# Fitting a nanobody to a TrfB repressor domain

The target is a bacterial protein containing a TrfB transcriptional repressor domain. The site considered here combines a polar loop near its N-terminus with neighbouring helices and the short loop that follows them.

Target sequence: MSETVKSQKQTRVRCSDEQFLEAVFSSKTYAEVAEKTGQKVASTMARYSRTKKALAAKGVELPEMERKKPNRTVDNVANMAAIVERLKAYHSNT

Starting nanobody: DVQLQESGGGLVQAGGSLRLSCAASGSTSNIFLRGWWRQAPGKEREFVARIYFNGNIELADSVKGRFTISIDSAENTLALQMNRLKPEDTAVYYCFALSYGRYWGQGTQVTVSS

All structures and outcomes here are computed, so verdicts on binding describe the quality of a predicted interface, unsupported by experiment. Residues are numbered sequentially along each chain, not by an antibody scheme. Every substitution is in the nanobody, and each mutant is compared with the parent sequence, the best design up to that point.

## The three binding loops

N54H replaces an amide in CDR2 with an imidazole ring. The starting nanobody cannot be placed reliably on the target, so neither Asn54 nor any other residue has assignable contacts. Predicted affinity is essentially unchanged. His54 hydrogen-bonds to the backbone of target Thr37, apparently with little net benefit, and the substitution is not kept.

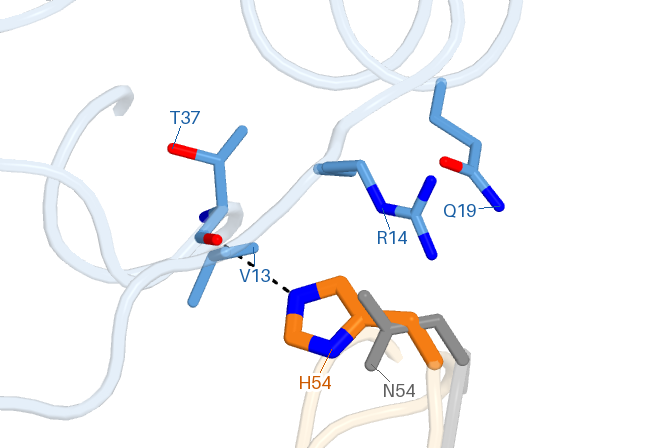
N54H is shown with target Val13, Arg14, Gln19 and Thr37, with the old side chain gray, the new one orange and target residues blue. These views use one predicted model apiece and draw its polar contacts as dashes; the text follows the consensus of the predictions, so the two can differ.

F32W/N56V enlarges an aromatic ring in CDR1 and removes an amide from CDR2. The mutant ranks worse. Its placement is also uncertain, so contacts cannot explain why.

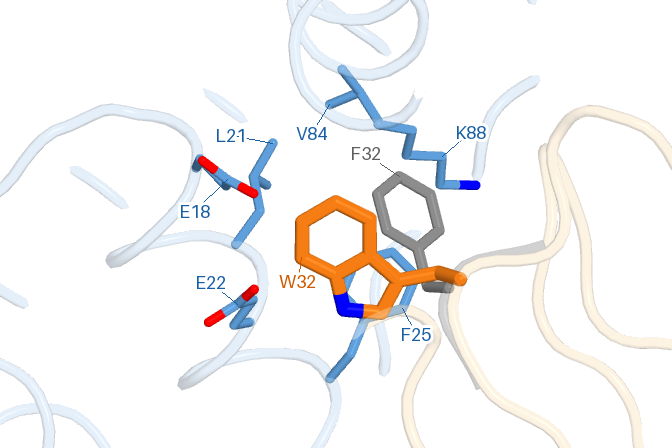
F32W is shown with target residues including Glu18, Leu21, Glu22 and Phe25.

F32I exchanges the same ring for a branched aliphatic group. Predicted affinity is lower. No dependable binding mode emerges, though the result hints that hydrophobicity alone is not enough here.

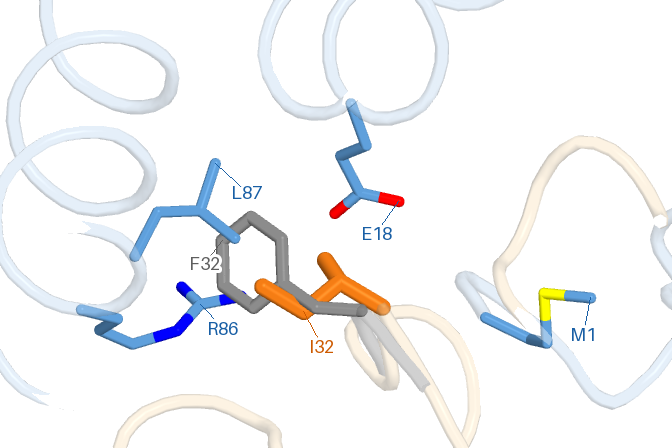
F32I is shown with target Met1, Glu18, Arg86 and Leu87.

In CDR3, S99A/R102N removes a hydroxyl and a positive charge. The pair comes out behind in the prediction, with no settled interface to interpret.

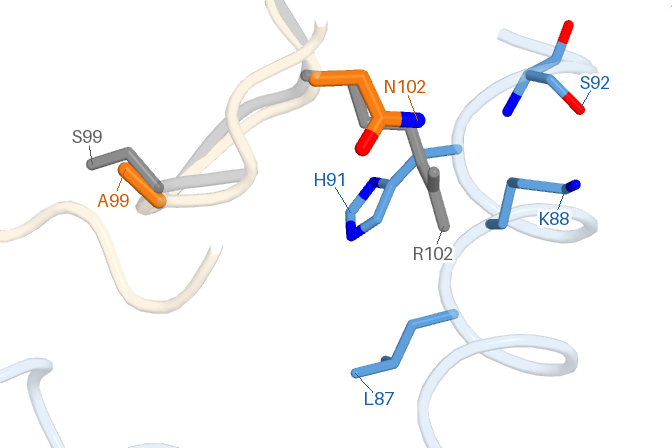
S99A/R102N appears with target Leu87, Lys88, His91 and Ser92.

N54M/R102Y puts a thioether in CDR2 and a phenol ring in CDR3. It is predicted to be damaging, and the nanobody's orientation remains unclear.

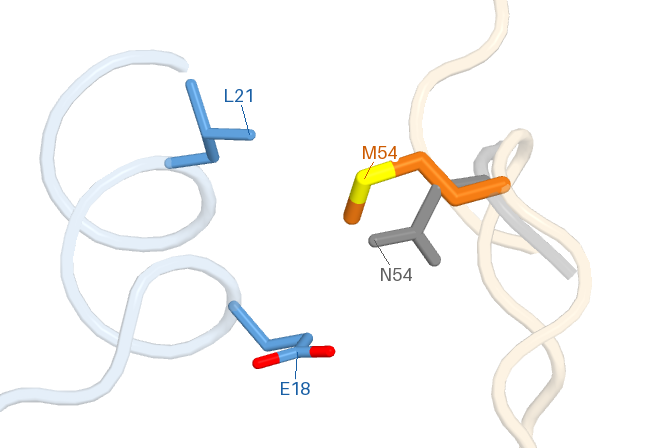
N54M appears with target Glu18 and Leu21.

L98S/R102K makes one CDR3 position small and polar while conserving the charge at another. This mutant ranks worse and has no reliable contacts. Each mutant lacking Arg102 has fallen behind, but always with a second substitution that could be responsible.

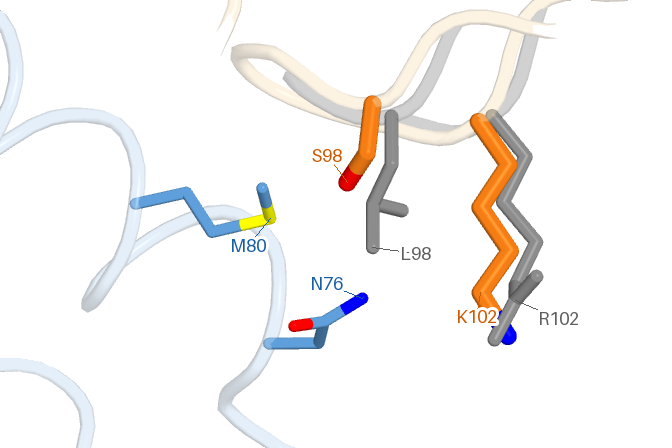
L98S/R102K is drawn with target Asn76 and Met80.

L98N/S99A reverses the polarity of two CDR3 neighbours. Predicted affinity drops, and the geometry is too doubtful to supply a reason.

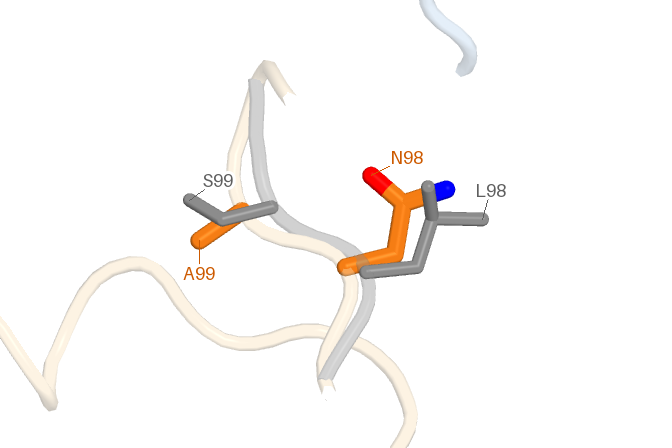
L98N/S99A is shown with no target residue near enough to draw.

L98E/S99R gives those neighbours opposite charges. The change is predicted to destabilize the complex, and neither charge can be assigned a partner on the target.

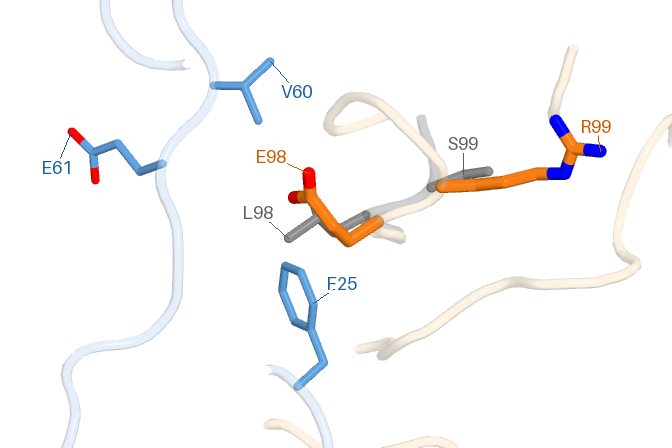
L98E/S99R is drawn with target Phe25, Val60 and Glu61.

F32Y adds a hydroxyl to the CDR1 ring. It comes out behind in the prediction. The position may disfavor a polar tip, although the uncertain placement makes this a tentative inference.

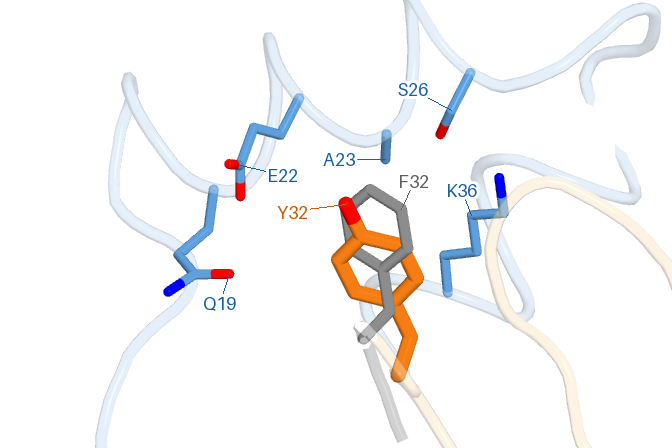
F32Y is shown with target Gln19, Glu22, Ala23, Ser26 and Lys36.

F32E/S99R places an acid in CDR1 and a base in CDR3. Predicted affinity is lower, again without a trustworthy structure to account for it.

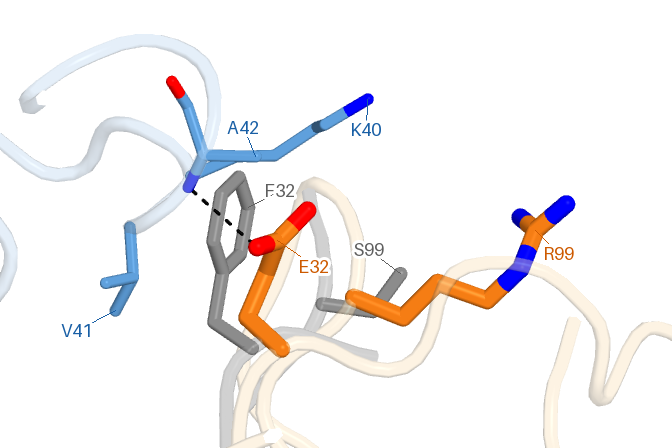
F32E/S99R appears with target Lys40, Val41 and Ala42.

F53V/L98N reduces nonpolar surface in CDR2 and CDR3. The mutant ranks worse, and its docking is unresolved. The starting nanobody is still the parent sequence.

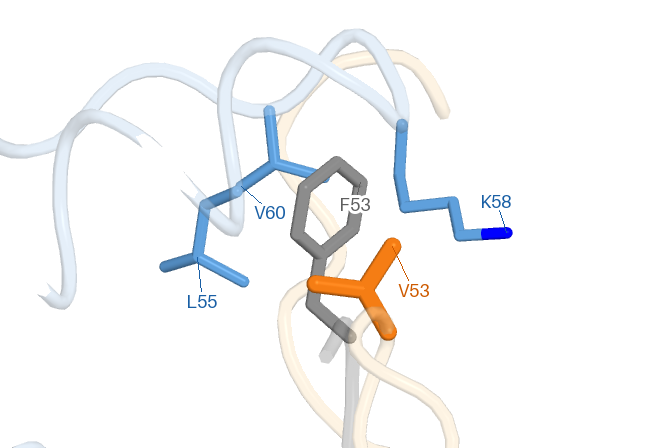
F53V appears with target Leu55, Lys58 and Val60.

## Around the far end of CDR2

I57F replaces a branched CDR2 side chain, whose contacts are unknown, with a flat aromatic ring. Predicted affinity is far higher, and the mutant becomes the parent sequence.

The nanobody now has a defined place on the target. Phe57 lies against Gln8, Lys9 and Gln10 of the target's N-terminal loop, while its backbone hydrogen-bonds to target Gln10 and Arg12. Glutamine and lysine have polar ends, but their methylene groups offer a surface on which a ring can rest. Phenylalanine probably covers that surface better than isoleucine, which may help hold the backbone in position for hydrogen bonding.

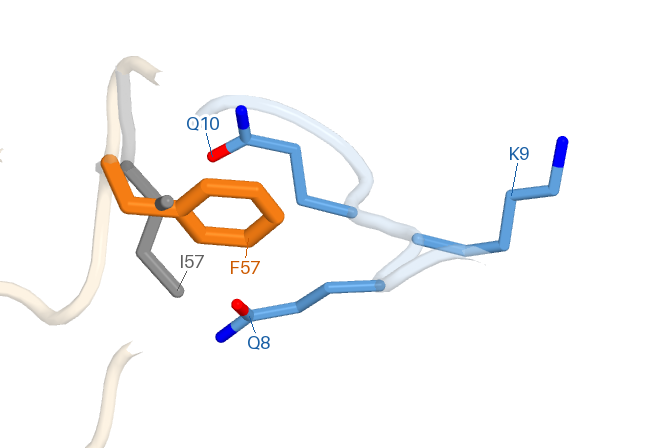
I57F is shown with target Gln8, Lys9 and Gln10.

F53L/E58D trims two CDR2 side chains. In the parent sequence, Phe53 only grazes target Gln19, and Glu58 forms a salt bridge with target Arg12. The pair is predicted to be advantageous, and both substitutions are carried forward.

Leu53 keeps the light contact and Asp58 keeps the salt bridge, while nanobody Asn54 loses its hydrogen bond to the backbone of target Val13. These contacts do not explain the gain. The shorter acid may sacrifice less flexibility on pairing, or the ring at position 53 may be surplus bulk, but the two effects cannot be separated.

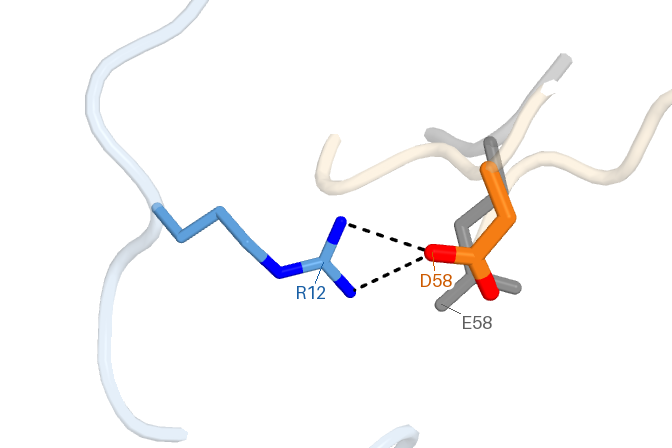
E58D is shown with target Arg12.

F57N/S99T swaps the ring resting on target Gln8, Lys9 and Gln10 for a small amide, and adds a methyl group to CDR3 Ser99, which just brushes target Lys36. The mutant comes out behind in the prediction and is dropped.

Asn57 retains the backbone hydrogen bond to target Arg12 but loses the packing and the bond to Gln10. Thr99 remains a marginal contact. Elsewhere in the nanobody, Asn54 regains its bond to target Val13, and Tyr52 loses its packing against target Lys36. The missing ring is the likeliest cause, given the effect of I57F alone, though Thr99 may contribute.

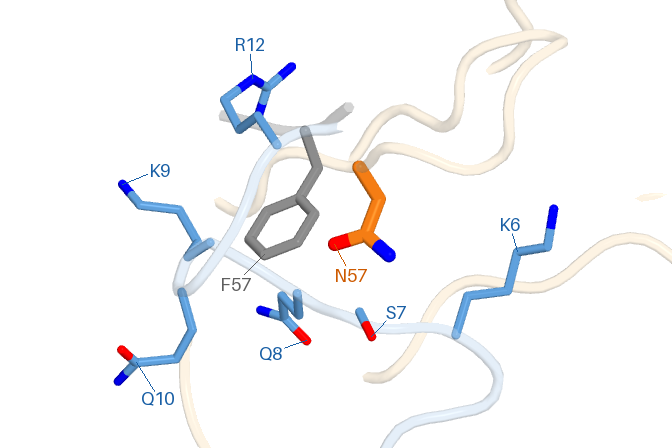
F57N is drawn with target Lys6 through Gln10 and Arg12.

## CDR1 and the other loops across the site

L33N/Y100Q introduces amides into CDR1 and CDR3. Leu33 rests against target Glu35, while Tyr100 hydrogen-bonds to target Glu22 and leans on Ser26. Together the substitutions are predicted to stabilize the complex, and both enter the parent sequence.

Asn33 hydrogen-bonds to the backbone of target Glu35 and Lys36, near the end of a helix, where carbonyl groups often lack partners. Gln100 gives up the bond to Glu22 and only skims Ser26. Other nanobody residues gain contacts: Phe32 reaches target Ser26, Arg50 forms a salt bridge with target Glu35, and Asn54 recovers its bond to the backbone of target Val13. A closer fit around Asn33 plausibly outweighs the lost tyrosine contacts, but neither substitution is tested alone.

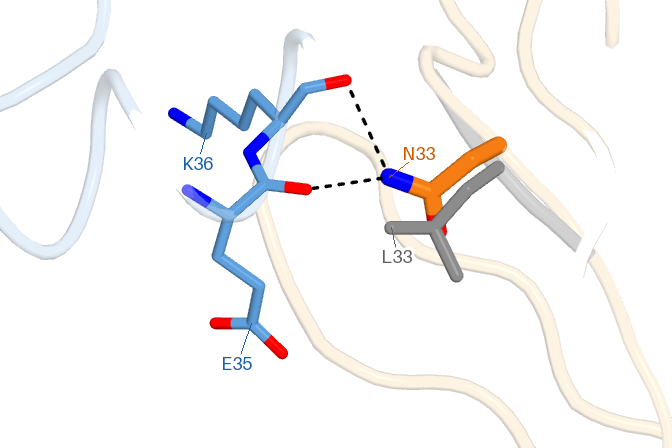
L33N is shown with target Glu35 and Lys36.

F32Y/F57Q makes two aromatic positions more polar. Phe32 sits against target Glu22, Ala23, Ser26 and Lys36 in the helices, and Phe57 lies along target Gln8, Lys9 and Gln10. Predicted affinity is far lower, and the parent sequence stands.

The nanobody can no longer be placed with confidence. Both substitutions are suspect, since F32Y alone ranks worse in the starting sequence and the other mutant with an amide at position 57 also falls behind. Together they may loosen the hold on both helices and loop.

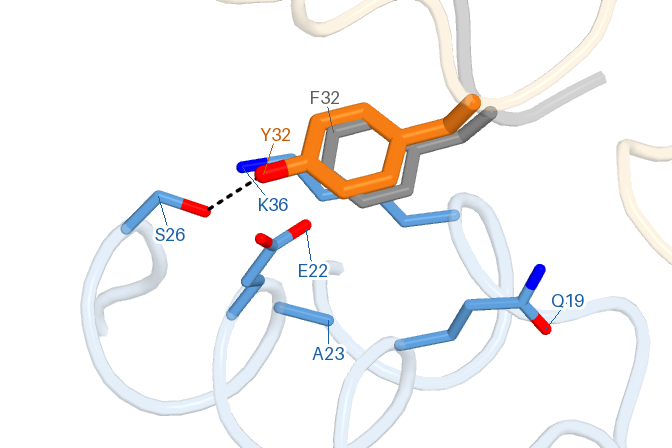
F32Y is drawn with target Gln19, Glu22, Ala23, Ser26 and Lys36.

## The whole interface

The best design carries L33N/F53L/I57F/E58D/Y100Q. It ranks far better than the starting nanobody, although its interface is predicted with only moderate confidence.

Final nanobody: DVQLQESGGGLVQAGGSLRLSCAASGSTSNIFNRGWWRQAPGKEREFVARIYLNGNFDLADSVKGRFTISIDSAENTLALQMNRLKPEDTAVYYCFALSQGRYWGQGTQVTVSS

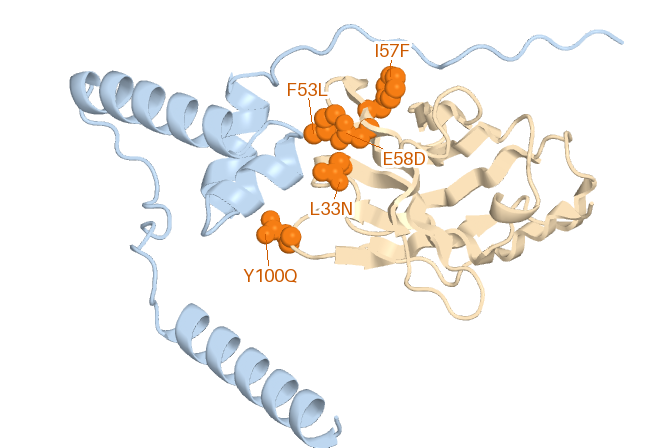
The final complex shows the target in pale blue and the nanobody in pale orange, with side chains that differ from the start as orange spheres.

Along the target's N-terminal loop, the predictions favor an aromatic ring at nanobody position 57, where phenylalanine is the one improvement isolated by a single substitution. Beside it they favor an acid at position 58 paired with target Arg12. The amides of nanobody Asn54 and Asn56 bond to the backbone of target Val13, although the Asn54 bond comes and goes without tracking the ranking. Framework residues Thr68 and Ile69 add contacts with target Gln8.

On the helices, the favored arrangement has a plain phenyl ring at position 32 and a small amide at 33 that reaches the target backbone. Nanobody Arg50 and Arg102 supply positive charges around target Glu35. Packing comes from Leu98 against target Glu35 and Lys36, Tyr52 against target Thr37 and Gly38, and Leu53 against target Gln19. Positions 53 and 100 do not appear to need rings.

The predictions argue against an amide at position 57 and against every replacement tried for Phe32. They also suggest caution with polar residues at 98 and with changes at 99 or 102, though that evidence comes only from double mutants, mostly of uncertain geometry.